The target was the calponin-homology (CH) domain of Xenopus laevis LIM and calponin homology domains-containing protein 1.

Target sequence: DTACMEAQKWIEQVTGKSFGDRDFRTGLENGILLCELLNAIKPGLVKKINRLPTPIAGLDNITLFLRGCKELGLKESQLFDPGDLQDTANRTTGRTSDCNRKLRNVLVTVYWLGKAAN

Starting nanobody, numbered sequentially along the chain: EVQLVESGGGVVQPGRSLRLSCAASGFEFEMYLMHWVRQAPGKGLEWIGNIFTEEGIDYNPSLKSLVTISRDDSTNTLYLQMNSLRAEDTAIYYCARASLFAFGNIHAFDSWGKGTLVTVSS

Structure prediction before any mutation:
């Protein structure tokens, strides 16, 4: 069990939603589960989640997620950058399901969000 | 195979400081919550604290003024700095690994070391 798989299990438990067959990065890159995670923690925090299957919709959701994290008290140093999930320049290098430094940044944010909720 | 090896223990005079190390191998160290726990002679386990990031350090409130936890992810090493040591700090000190996402439960350690003995002799 990797740290990313444990985060997936926790996110699924809190939201009641599934990653399906997607790994940590691909399951979060559209920002929908992240926004649903916020709303499970504090209902109504994200007013509208963009469910269009486009990269722009994903970026909108990730931006809303990060703003919501700040509203819940997370510091800038605890927040990942949107490119940590959506940096298409790195997709051609063979980086896939393995956790790396960018995925660690996302894990840090999810960890701190969980701590704030508990 | 996950391995955690503590070092730096020994006999130390009261009032002195000591830094313990925990060398980790067999896993992606930077992705895990790391803990320090101690057990004094004839006593149960006492949680000292944990660390994920340098901003993400939690301490046992009763020990917070005496200890500092740090980690170096580039060398897979966890540290415990102890200051102003007293006889009651005599114990076996263990490092342990746990999931980041065990919120609301007791600390569920999935791996831990054999410990390093610290004796504070007056």

Every structure and effect on binding described here came from computation, not experiment.

## Step 1

The binder received T53N in CDR2 and F103W in CDR3. T53 had rested on target V108, and F103 on target W10, Y111, G114, K115 and N118. The predicted verdict was reduced binding, so the starting design remained the reference. N53 only grazed target R104, while W103 kept all the old partners except Y111. Lost nonpolar contact at either site may have been responsible.

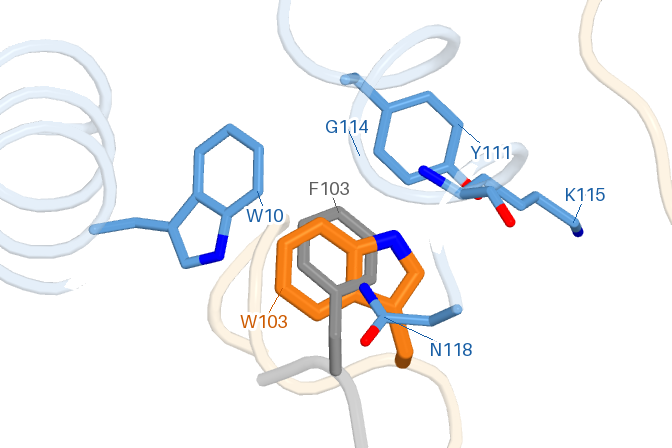
F103W beside target W10, Y111 and K115, with the old side chain gray, the new one orange and target residues blue. Dashes in these pictures mark polar contacts in a single prediction; the text follows the consensus of the predictions, so the two can differ.

## Step 2

M31L in CDR1 was paired with T53I. Binder M31 had touched target N100 and R104, and T53 had touched V108. The variant was expected to bind more weakly than the reference and was dropped. L31 met target R104 and L107, and I53 moved to target W112. Hydrogen bonds from binder E55 and S99 to target S77 and E6 disappeared, perhaps outweighing the new hydrophobic contacts.

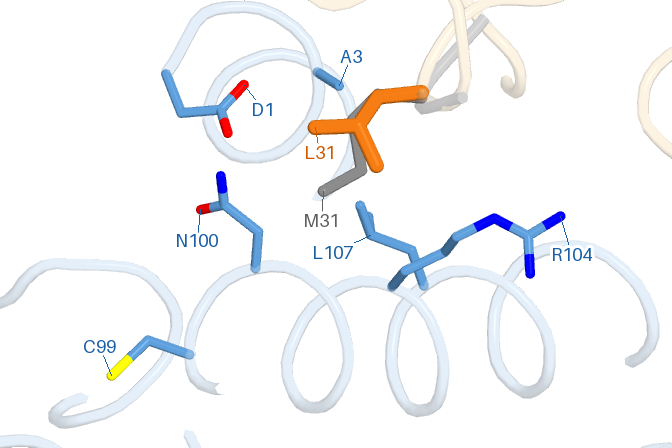
M31L near target N100, R104 and L107.

## Step 3

Y32L changed a CDR1 residue that skimmed target D1, T2 and A3, while E55R reversed the charge of a CDR2 residue hydrogen-bonded to target S77. With both mutations, the modelled complex was less stable, and neither was kept.

L32 lay against target T2, and R55 made hydrogen bonds to target S77, L79, N105 and W112. Among other rearrangements, binder F52 traded target Y111 for L107, binder F101 lost L107, and binder S99 lost its bond to E6. The added hydrogen bonds apparently did not repay these disturbances.

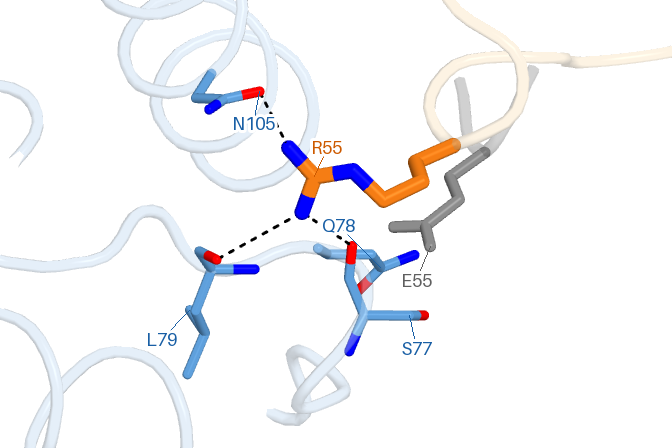
E55R near target S77, L79 and N105, with the old binder laid onto the new pose.

## Step 4

E55T was combined with L100I and F103L in CDR3. Binder E55 had bonded to target S77, L100 had leaned on Y111, and F103 had covered the patch around W10 and K115. There was reason to expect much weaker binding, and the reference stood. The variant could not be placed reliably on the target, leaving no contacts to explain the loss.

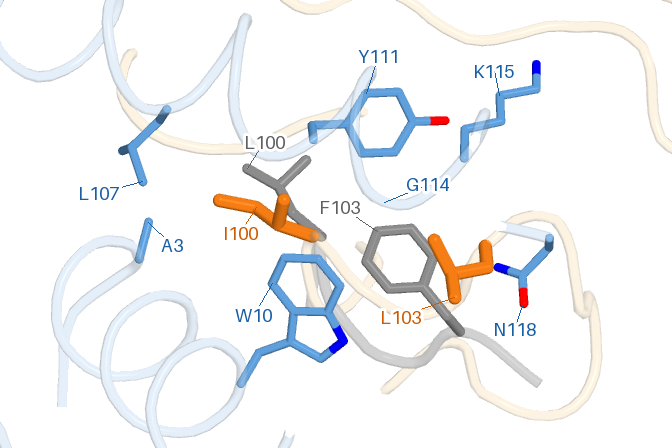
F103L and L100I with target W10, Y111 and K115.

## Step 5

D58E lengthened a CDR2 acid that formed a salt bridge with target K115, and F103N replaced the ring lying on target W10, Y111 and their neighbours. Relative to the reference, predicted binding deteriorated, and the pair was discarded. E58 preserved the salt bridge, but N103 found no lasting partner. The likelier cost was exchanging a broad aromatic surface for a small polar amide in this pose.

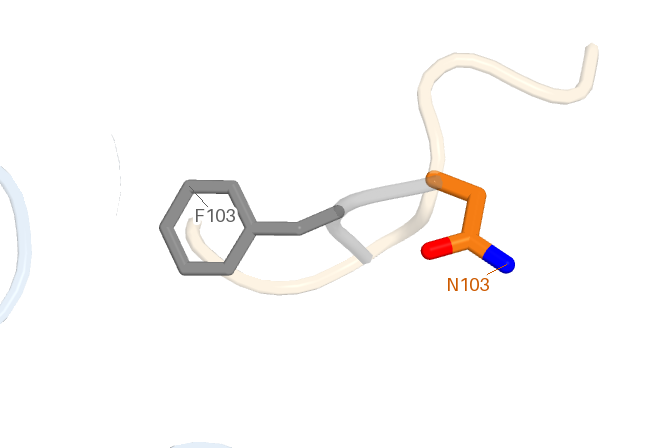
F103N, with the old binder laid onto the new pose and no target residue close enough to draw.

## Step 6

E28D, F52V and F101Y altered one residue in each binder loop. E28 had brushed target C99, F52 had covered target V108 and Y111, and F101 had nestled among target E6, A7, W10, L107, V110 and Y111. The computed verdict was greatly reduced binding, so all were dropped. No dependable pose emerged. Shrinking F52 or adding a hydroxyl in the largely nonpolar surroundings of F101 could each have hurt.

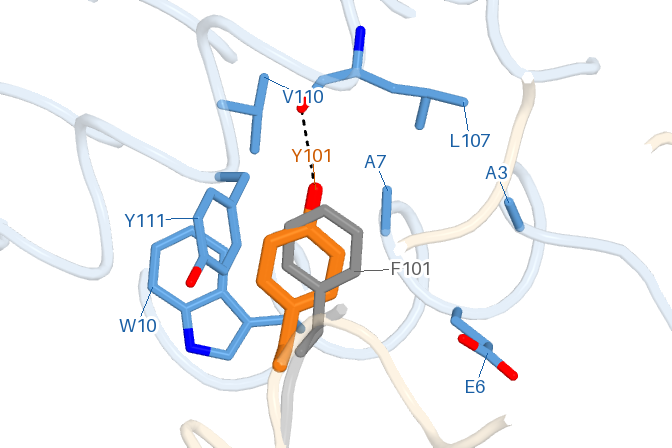
F101Y among target A7, W10, V110 and Y111.

## Step 7

The binder took D58L, L100D and F101T. D58 had paired with target K115, L100 had touched target Y111, and F101 had filled the site between target W10 and Y111. This variant was expected to bind far more weakly and was set aside. Its placement was uncertain, but removing a salt-bridging charge and two hydrophobic side chains offered several plausible causes.

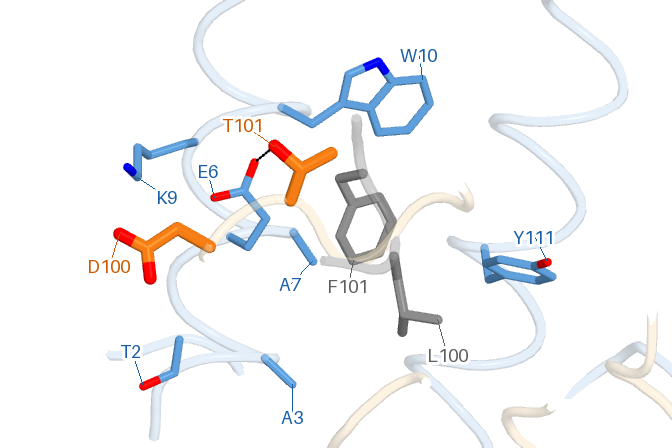
F101T and L100D with target E6, W10 and Y111.

## Step 8

M31F put a ring where the binder's methionine had met target N100 and R104, and G56A added a methyl group in CDR2 at the edge of target W112. The resulting complex was predicted to be less stable, leaving the reference unchanged. F31 contacted target N100 and L103, and A56 settled against W112. Losing the packing on target R104 and the bond from binder E55 to target S77 may have outweighed gains elsewhere.

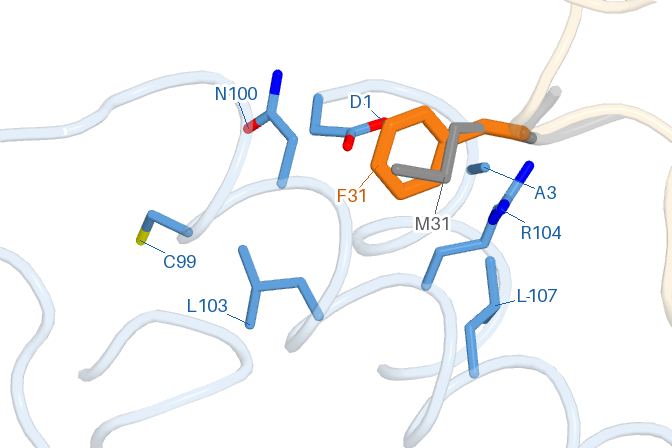
M31F near target N100, L103 and R104.

## Step 9

L33D in CDR1 accompanied T53I and E54D in CDR2. Binder L33 had only brushed target Y111, T53 had rested on V108, and E54 had lacked a steady partner. The computation gave reason to expect stronger binding, and this variant became the reference.

The pose shifted. D33 lay against target Y111, hydrogen-bonded to it and formed a salt bridge with target K115. I53 spanned target V108, Y111 and W112, adding a backbone hydrogen bond to Y111, and D54 reached W112. Binder Y32 gained a bond to target E6, while binder F52 left V108 and Y111. An acid facing lysine and a hydrophobic side chain facing aromatic rings plausibly suited this helix. Since T53I had also appeared in the losing pair of step 2, any benefit from it probably depended on its companions.

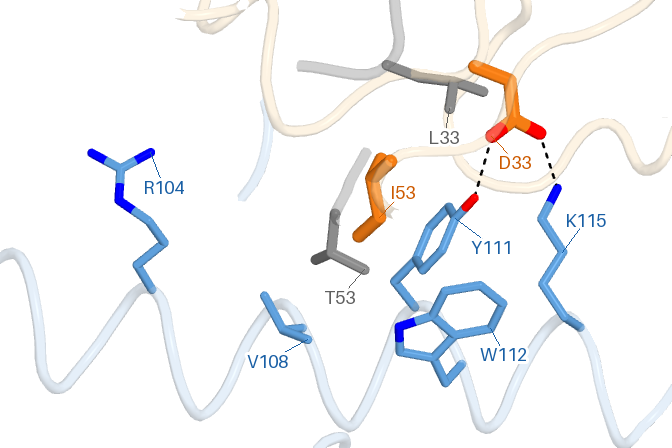
T53I and L33D with target V108, Y111, W112 and K115.

## Step 10

I57T in CDR2 and A98Q in CDR3 changed two binder residues with no persistent target contact. Predicted binding improved over the reference, and both were carried forward. T57 still had no partner, Q98 just reached target K115, and binder I53 lost its backbone bond to target Y111. These contacts did not explain the gain.

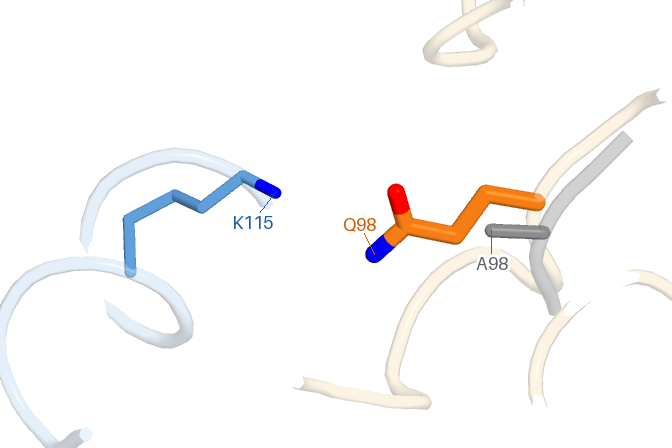
A98Q beside target K115.

## Step 11

Q98G and L100P both altered CDR3. Q98 had grazed target K115, while L100 now lay on target A3 and E6, its backbone hydrogen-bonded to E6. The modelled verdict was reduced binding, and the reference was retained. G98 made no steady contact, and P100 only skimmed target E6 and Y111. Proline lacks an amide hydrogen and restricts the backbone, which may have cost the bond, while glycine may have loosened the loop.

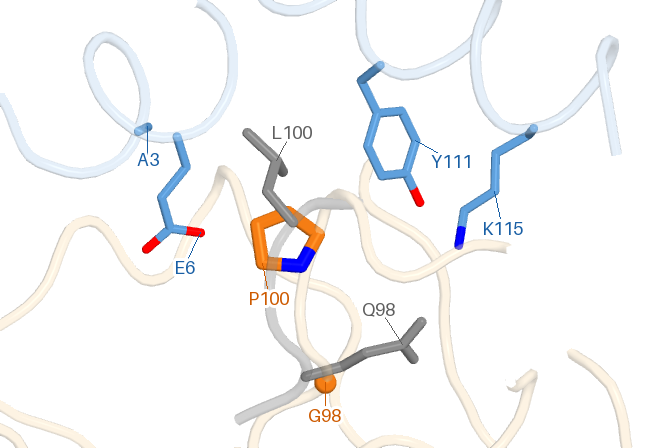
L100P and Q98G with target A3, E6, Y111 and K115.

## Step 12

The next binder mutations were F52M, D54L and F101W. F52 had touched target K115, D54 had touched target W112, and F101 had sat among target E6, A7, W10, V110, Y111 and G114. Much weaker binding was expected than for the reference, and none was kept. No trustworthy pose was found. Tryptophan may have been too large for the F101 site, though its effect was not isolated.

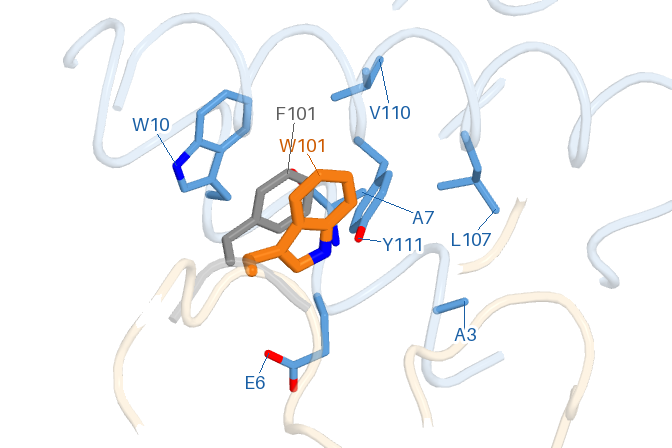
F101W among target A7, W10, V110 and Y111.

## Step 13

F103P and F109L replaced two CDR3 rings. In the shifted pose, F103 had contacted target G114, K115 and N118, whereas F109 had no regular partner. With these mutations the complex was computed to be more stable, and the variant became the reference.

Neither new residue held a target contact, so the interface offered no direct explanation. Binder F103 had already left target W10 and Y111, perhaps making it more dispensable than in step 5, and proline may have favoured a useful loop shape. F109L could equally have contributed.

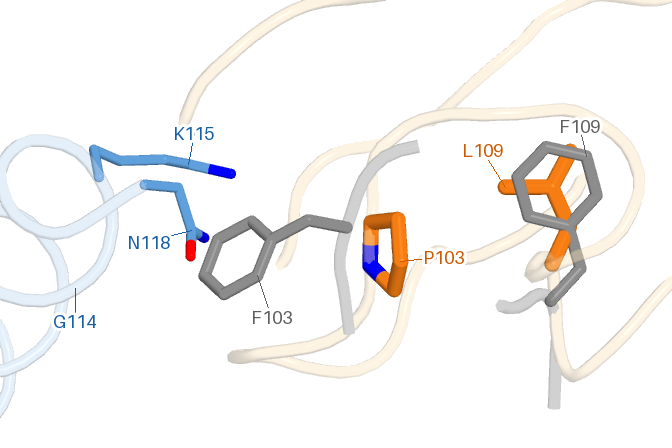
F103P and F109L with target G114, K115 and N118.

## Step 14

M31L joined the CDR3 mutations Q98R and N105S. Binder M31 had spread across target A3, R104, L107 and V108, Q98 had brushed target K115, and binder N105 had no steady contact. The prediction pointed to weaker binding, so the set was dropped. L31 retained only R104 and L107, R98 brought a positive charge near K115, and S105 remained unengaged. Reduced packing and charge repulsion were both plausible costs.

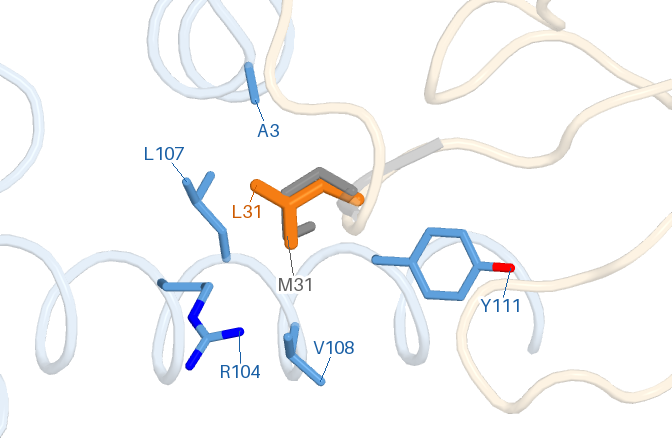
M31L with target A3, R104, L107 and V108.

## Step 15

F52R and L100D introduced charges where binder F52 had leaned on target K115 and L100 on target A3 and E6. Against the reference, predicted binding deteriorated sharply, and both were rejected. There was no reliable pose to inspect, but the earlier geometry suggested two repulsions: arginine beside K115 and aspartate beside E6.

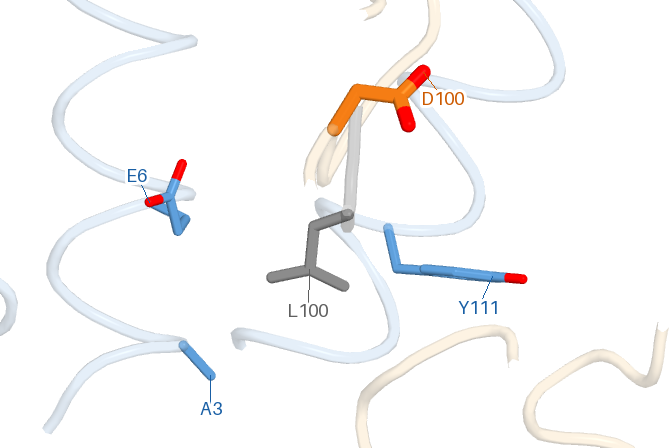
L100D near target A3, E6 and Y111.

## Step 16

D33E lengthened the binder acid that engaged target Y111 and K115, and D54Y enlarged the residue resting on target W112. The predicted verdict was greatly reduced binding, and the reference held. E33 kept the hydrogen bond and salt bridge but no longer packed against Y111, while Y54 reached target S77, V108 and W112. Binder I53 lost V108 and W112, and binder F101 lost G114. The larger side chains may have displaced their neighbours from better-fitting positions.

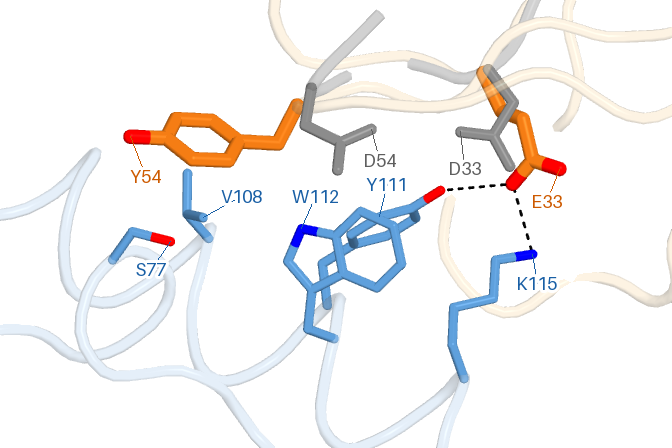
D33E and D54Y with target S77, V108, Y111, W112 and K115.

## Step 17

I53V shortened the binder side chain spanning target V108, Y111 and W112, and L100K replaced the leucine on target A3 and E6. The variant was expected to bind far more weakly and was not adopted. Both new residues touched only target Y111, and binder M31 and Y32 lost their packing on V108 and A3, respectively. Lysine formed no salt bridge with E6, so apparently nothing compensated for the lost packing and backbone bond.

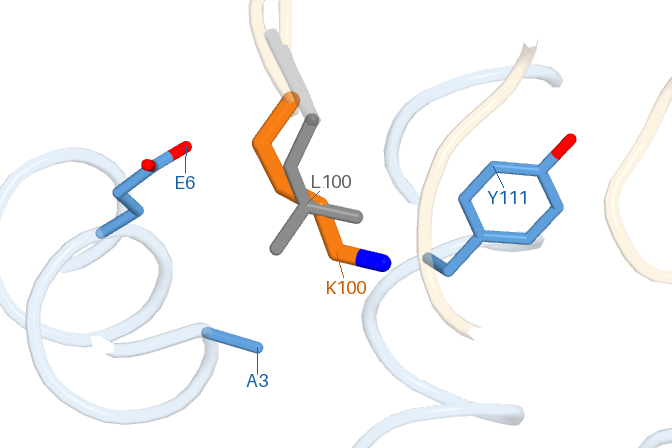
L100K near target A3, E6 and Y111.

## The resulting design

The best design came from step 13 and carried L33D, T53I, E54D, I57T, A98Q, F103P and F109L. It was predicted to bind far better than the start, with a confidently modelled interface.

Final sequence: EVQLVESGGGVVQPGRSLRLSCAASGFEFEMYDMHWVRQAPGKGLEWIGNIFIDEGTDYNPSLKSLVTISRDDSTNTLYLQMNSLRAEDTAIYYCARQSLFAPGNIHALDSWGKGTLVTVSS

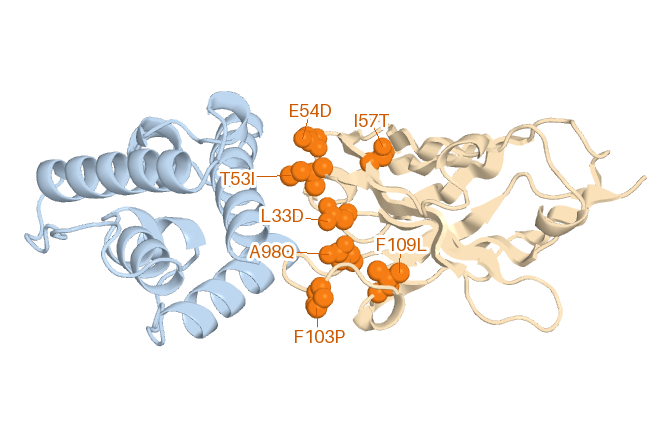
The whole final complex, with the target pale blue, the binder pale orange and side chains that differ from the start as orange spheres.

The predictions favoured closely fitted hydrophobic side chains on the target's helices. Binder F101 sat among target A7, W10, V110 and Y111, binder I53 bridged V108, Y111 and W112, and binder M31 reached across A3, R104, L107 and V108. Binder L100 supplied packing on A3 and E6 and a backbone bond to E6, while binder F52 and D54 rested on K115 and W112.

Around these, the predictions favoured complementary polar groups: a short acid at binder position 33 for target Y111 and K115, an acid at 30 for target R104, and hydrogen bonds from binder Y32 to target E6 and from binder E28 to the backbone of target A3. Position 103 needed no aromatic ring in the final pose.

They argued against positive charge near target K115, charged residues or proline at binder position 100, enlarging 33 and 54 together, shortening I53, and replacing M31, F52 or F101. Because every step combined mutations, these preferences remained inferences about the individual positions.